User: Which surface of the target does this nanobody cover? The target is an anti-sigma factor antagonist from Amycolatopsis acidicola.

Target sequence: MSEFDEVRSLPVRATDLLRVRREDSASVVVLHFTGDIDLSTAGFLAEQLRLAEESAAPPASLVADLEGVGFLGSAGLMVLARQQEQCERRGIPFLIVGSSRAVVRSIEMAGLETVLRVVPTIQEALAV

Starting nanobody: EVQLVESGGGLVQAGGSLRLSCVASGITIAGDILAWYRQPPGNERDWVATISRRGTNYADSVKGRFTVSRDNAKNTLYLQMNSLEPEDTATYYCWDILKDIWGQGTLVTVSS

Folding the sequences together gives this model.
């Protein structure tokens, strides 16, 4: 059974609709998101990415794992695009893990597949 | 006073062409990720084209007919629309994705 479900079964609030599990390694910070990324949760997404970026040391990389994300709306796409620009300015590789239709199609339908670096698996994100 | 203002919409016959402009005021759009969307009557807003530092990208339905470009000196985003079809009838919006600013829209009507 997934340990994500047990830890993240909390009373419903805006931030409770999107959960995160952080994994740190010597060179990579991985954020595993579960839930929906919409107008009510985009602020939480942005804050978690910002905190992870600030803790990253060059040449660290940042990975947003969206495999557990069931919905990715325009507010979330804006946050991801801003994070990509921010990471690029600092020389920090930023990668998105996503293979679900909800994630891949949302990025395609905004024309952002050349802006955002999306790979289908964590293993591929770590190989970069 | 921050705004994006679209213009250039109107009525055009099928097979015709229009050029839309999106003029930015109060912000500079150079280097930003900018997009065109359209909302056909009674439908949701659909993506049309995106331009960034890395290039351009187009929805399949407009690929080869529409061209997005920008003129940084004029702080303006353009959409050249050729070989227009009645299905292209919509209100067209520009969006600065990084700043989350939308224009008010300009109506394009393509008559058969």
């Amino acid at each position: 059974m997934s340990e994500f479900d047990e830890v993240r079964s909390l009373p419903v609030r805006a931030t409770d609709l999107l959960r995160v599990r952080r994994e740190d390694s010597a060179s990579v910070v991985v954020l595993h998101f579960t839930g929906d990324i919409d107008l009510s949760t985009a602020g939480f997404l942005a804050e978690q990415l910002r905190l992870a970026e600030e803790s990253a040391a060059p040449p660290a990389s940042l990975v947003a794992d969206l495999e557990g994300v069931g919905f990715l709306g325009s507010a979330g796409l804006m946050v991801l695009a801003r994070q990509q620009e921010q990471c690029e300015r600092r020389g920090i590789p930023f990668l998105i893990v996503g293979s679900s239709r909800a994630v891949v199609r949302s990025i395609e339908m905004a024309g952002l597949e050349t802006v955002l670096r999306v790979v289908p698996t964590i293993q591929e994100a770590l190989a970069v | 006073e921050v705004q994006l203002v679209e213009s250039g919409g109107g009525l055009v016959q099928a097979g015709g062409s229009l050029r839309l402009s999106c003029v930015a005021s109060g912000i500079t759009i150079a280097g930003d990720i900018l997009a065109w969307y359209r909302q056909p009557p009674g439908n949701e807003r659909d993506w049309v084209a995106t331009i960034s530092r890395r290039g351009t990208n187009y929805a399949d339905s407009v690929k080869g007919r529409f061209t997005v470009s920008r003129d940084n000196a004029k702080n303006t985003l353009y959409l050249q629309m050729n070989s227009l079809e009645p299905e292209d009838t919509a209100t067209y919006y520009c969006w600065d994705i990084l700043k989350d600013i939308w224009g008010q829209g300009t109506l394009v009507t393509v008559s058969s």

Reply: It covers the target's helical stretch around M78 to E88 and the helix end and loop from M109 to V115, a mixture of hydrophobic side chains, glutamates and accessible backbone. The structures and binding outcomes are all computed, with no affinity measurement behind them. Numbering runs sequentially along each chain, without an antibody scheme. Each design is compared with the baseline, the best one so far.

User: The nanobody's L98, in CDR3, rests against the target's A81, R82 and E85, and its backbone hydrogen-bonds to R82. What does L98F do?

Reply: It is predicted to bind much more weakly. No reliable binding arrangement emerges, perhaps because a rigid ring suits this helix face less well than leucine.

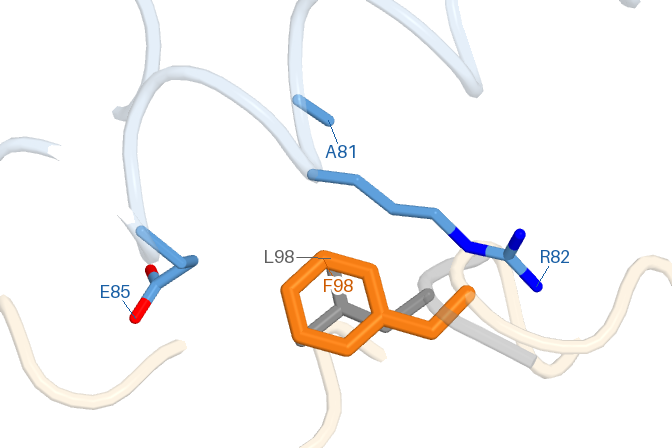
L98F beside target A81, R82 and E85, with the old side chain gray, the new one orange and target residues blue. These views use one predicted model apiece and draw its polar contacts as dashes; the text follows the consensus of the predictions, so the two can differ.

User: In CDR2, R53 forms a salt bridge with target E85. What about R53N?

Reply: The replacement is predicted to be tolerated, with no gain, so the baseline stays. N53 makes no lasting contact, while the nanobody's framework Y37 gains a hydrogen bond to the target's M109 backbone. The salt bridge appears dispensable.

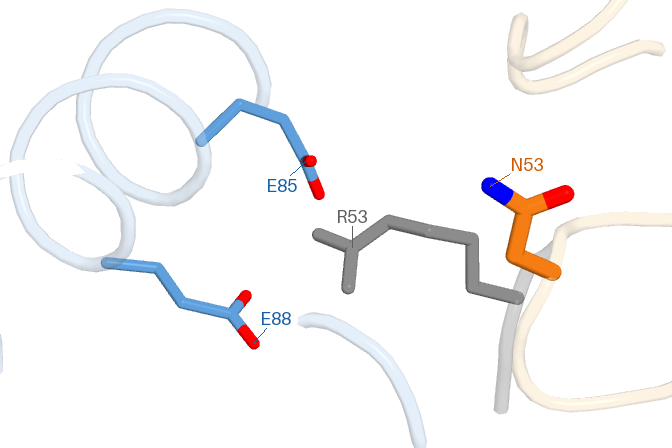
R53N near target E85 and E88.

User: And I97K? This CDR3 isoleucine only grazes target M78, A81 and L112.

Reply: The calculation strongly disfavors it and finds no dependable pose. Those neighbors are nonpolar, so placing a charge among them is probably costly.

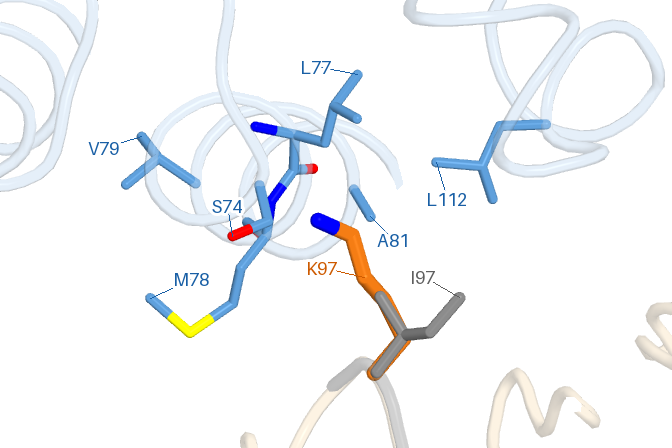
I97K laid onto the earlier pose, near target M78, A81 and L112.

User: Suppose R53S and L98F come together, changing the bridge to E85 and the leucine against A81, R82 and E85.

Reply: That design is a far poorer predicted binder, with no settled placement. L98F alone does as much, so serine's effect cannot be read.

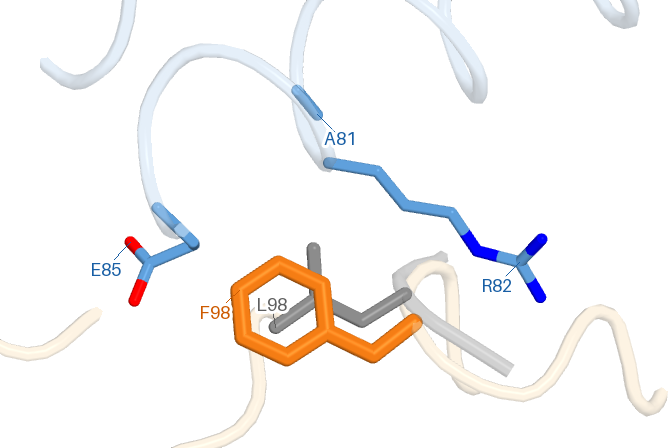
L98F laid onto the earlier pose, beside target A81, R82 and E85.

User: T50, in CDR2, hydrogen-bonds to the target's A110 backbone and lies against G111. How does T50N fare?

Reply: It is predicted to be very damaging, leaving the complex uncertain. Asparagine can also form hydrogen bonds, but threonine's short reach may be what suits this close approach to the backbone.

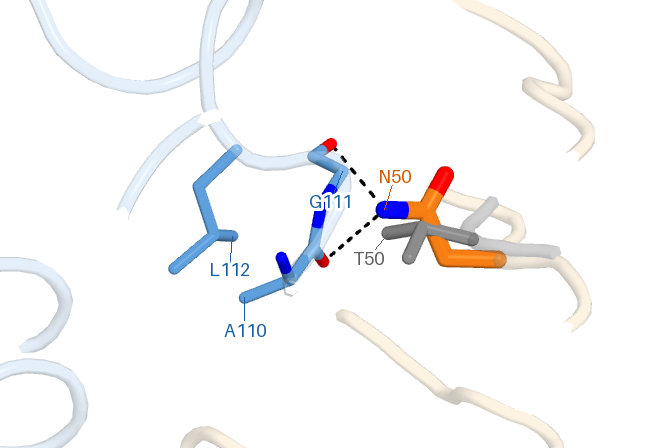
T50N beside target A110, G111 and L112.

User: What if R53, the partner of target E85, is changed through R53I?

Reply: A much weaker binder is expected, and no convincing pose appears. Since asparagine also gives up the bridge, the likelier problem is a branched hydrophobic group near the target's glutamates.

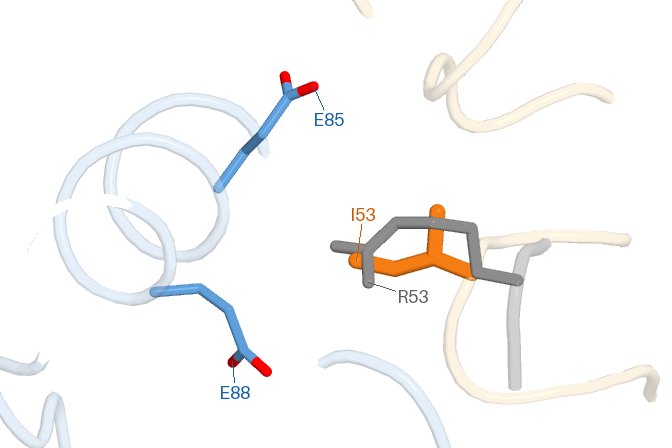
R53I near target E85 and E88.

User: Consider I97Y with L98I. I97 brushes target M78, A81 and L112, while L98 sits on A81, R82 and E85.

Reply: The pair is heavily disfavored by the calculation, with no trustworthy docking. Tyrosine's bulk or isoleucine's branching near the backbone could be responsible, but neither is isolated.

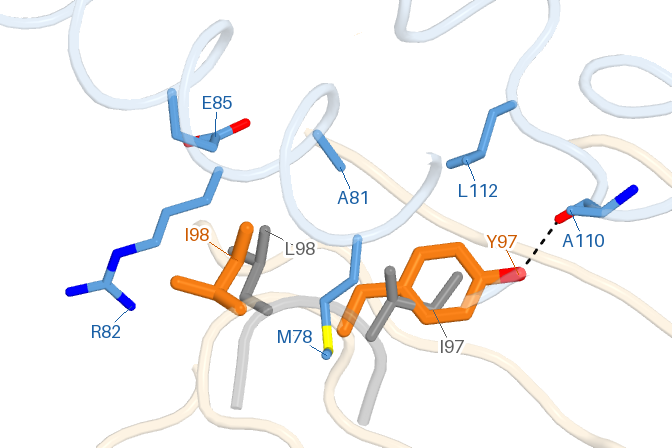
I97Y and L98I near target M78, A81, R82, E85 and L112.

User: What about R54K with D100N? R54 in CDR2 forms a salt bridge with target E88, and D100 in CDR3 touches M78.

Reply: This design is predicted to bind more tightly and becomes the baseline. K54 only skims target Q84, E88, T114 and V115, and N100 stays on M78. The nanobody's Y37 gains a hydrogen bond to the M109 backbone, and I97 settles onto L112. A neutral amide may suit the methionine better than a charge, though the credit cannot be divided.

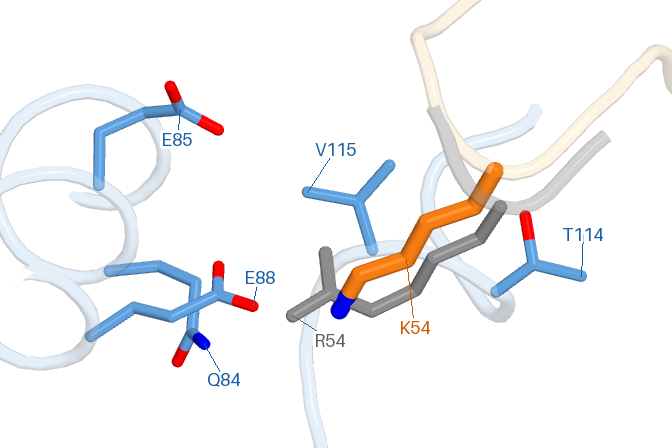
R54K near target Q84, E88, T114 and V115.

User: I33, in CDR1, now presses on target L112 and V115, and S52, in CDR2, just reaches V115. What follows from I33V with S52N?

Reply: Predicted binding is far weaker, without a well-defined pose. Valine may leave a gap, or asparagine may crowd V115.

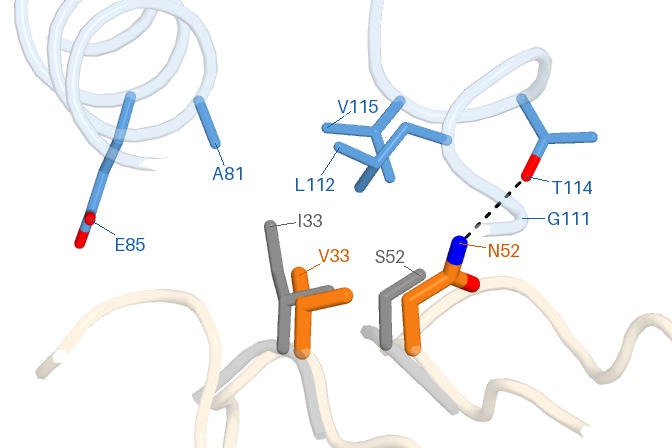
I33V and S52N near target L112 and V115.

User: How about T50I with N57D? T50 meets target A110 and G111, and N57, also in CDR2, hydrogen-bonds to E113.

Reply: Together they are predicted to be severely damaging, and the placement becomes unreliable. Isoleucine lacks the hydroxyl for bonding to A110, and aspartate could repel E113. Either might suffice.

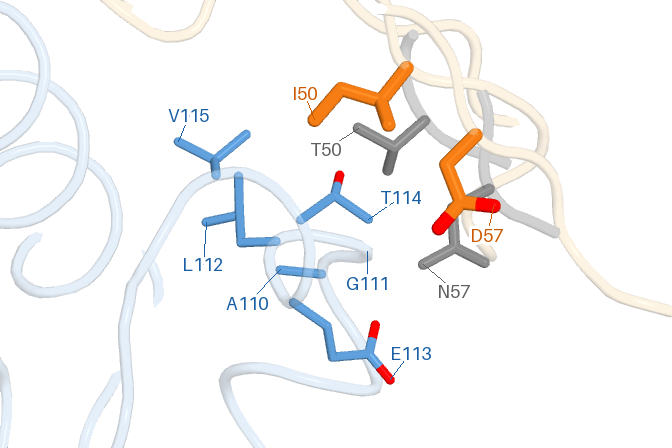
T50I and N57D near target A110, G111 and E113.

User: And T50W with K54Y, replacing the threonine at target A110 and G111 and the lysine skimming Q84, E88, T114 and V115?

Reply: The result is a much poorer predicted binder with no credible pose. Tryptophan plausibly overfills the space at the loop, although losing the positive charge near E88 may contribute.

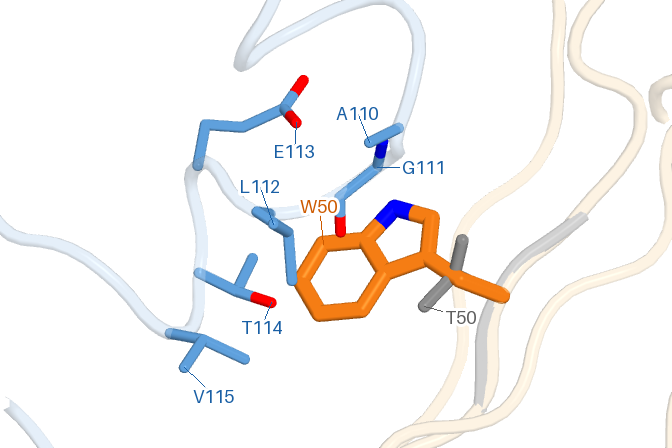
T50W laid onto the earlier pose, near target A110, G111 and L112.

User: What does I33S do, at the contact with target L112 and V115?

Reply: It is expected to be a far weaker binder, and no clear arrangement forms. A small polar serine probably cannot cover that hydrophobic pair.

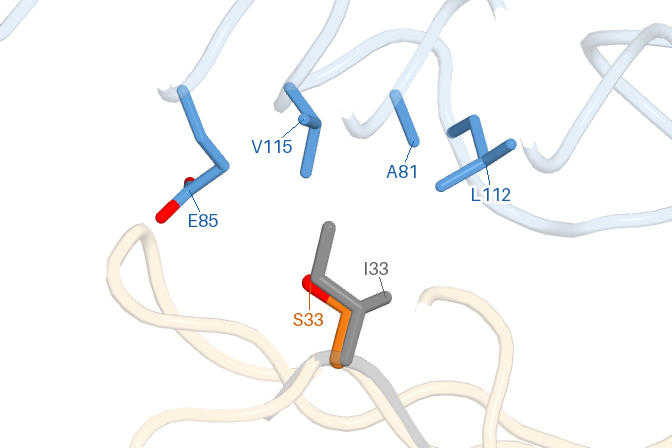
I33S laid onto the earlier pose, near target L112 and V115.

User: L98 still lies on target A81, R82 and E85. What about L98M?

Reply: The calculation favors it, making this the baseline. M98 keeps the same partners and the backbone hydrogen bond to R82. The contacts do not explain the gain, but a flexible, unbranched chain may follow the helix surface more closely.

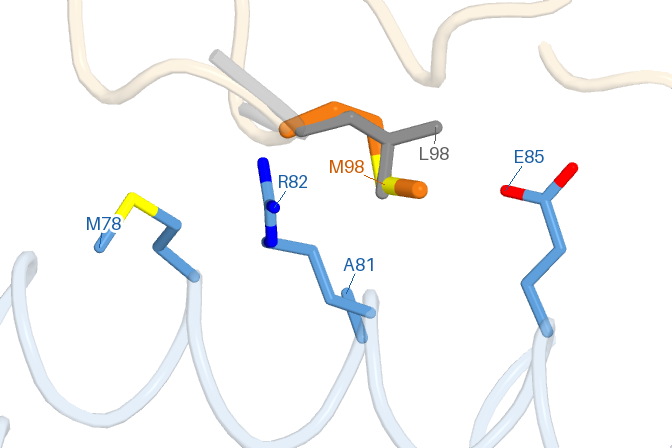
L98M beside target M78, A81, R82 and E85.

User: How does R53Q compare, given arginine's salt bridge to target E85?

Reply: Predicted binding is essentially unchanged, and the baseline keeps arginine. Q53 has no persistent target contact. As with asparagine, a polar amide seems sufficient here.

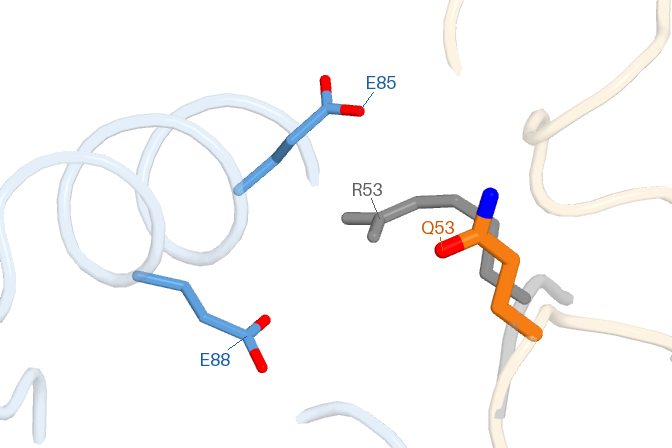
R53Q near target E85 and E88.

User: In this baseline, N57 only lightly touches target G111, E113 and T114. What does N57V do?

Reply: It is predicted to be advantageous and is carried into the baseline. V57 nestles against G111. Glycine leaves its backbone accessible, and a compact nonpolar group may cover it better than a loosely engaged amide.

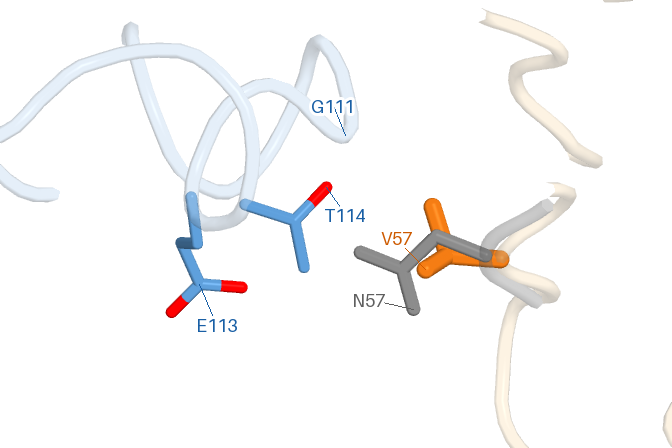
N57V near target G111, E113 and T114.

User: I97 rests on target L112. What happens with I97T?

Reply: The design is predicted to bind far more weakly, with no secure pose. Threonine keeps the branching but is smaller and more polar, which suggests this site needs hydrophobic coverage.

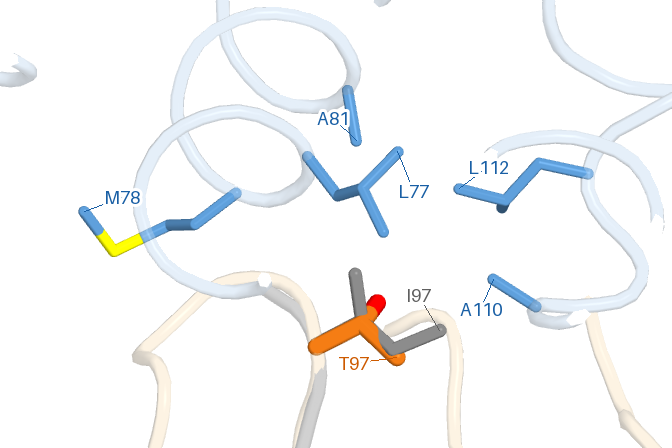
I97T laid onto the earlier pose, near target M78, A81 and L112.

User: And I97L with M98F, changing the residue on target L112 and its neighbor on A81, R82 and E85?

Reply: The calculation strongly disfavors the combination. L97 touches M78 and L112, and F98 retains methionine's contacts, including the backbone bond. However, the nanobody's V57 loses G111, and N100 loses S74 and M78. The ring can evidently be accommodated, but the pair may shift the nanobody at the expense of other contacts. Neither replacement can be blamed alone.

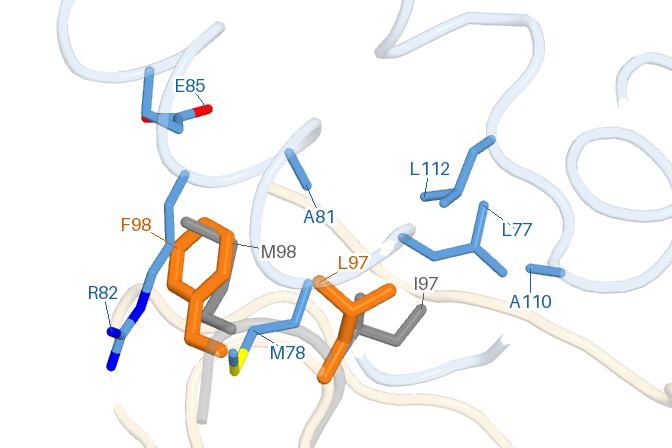
I97L and M98F near target M78, A81, R82, E85 and L112.

User: Which design comes out best overall?

Reply: The one carrying R54K, N57V, L98M and D100N. It is expected to be a much stronger binder than the start, and its modelled interface is confident.

Final nanobody: EVQLVESGGGLVQAGGSLRLSCVASGITIAGDILAWYRQPPGNERDWVATISRKGTVYADSVKGRFTVSRDNAKNTLYLQMNSLEPEDTATYYCWDIMKNIWGQGTLVTVSS

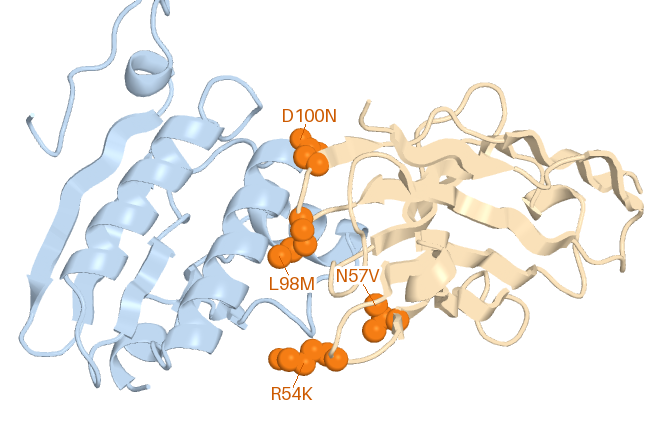
The final complex, with the target pale blue, the nanobody pale orange and side chains that differ from the start as orange spheres.

User: So what does this target want from a binder?

Reply: The predictions favor hydrophobic coverage of the target's L112 and V115, supplied by the nanobody's I33 and I97, and flexible methionine at 98 against A81, R82 and E85. Along the target's M109 to G111, they favor compact T50, with its backbone hydrogen bond, and V57. Framework Y37 and W47 also contact that stretch, and W95 touches S74, though none of these is varied.

In the final model, K54 forms a salt bridge with target E88, and N100 hydrogen-bonds to S74 while touching M78, but those replacements are supported only as a pair. R53 bridges to E85 and E88, yet a polar amide serves about equally well.

The predictions argue against serine at 33, lysine or threonine at 97, phenylalanine at 98 and isoleucine at 53. They also favor leaving T50 alone, since every design that changes it fares much worse.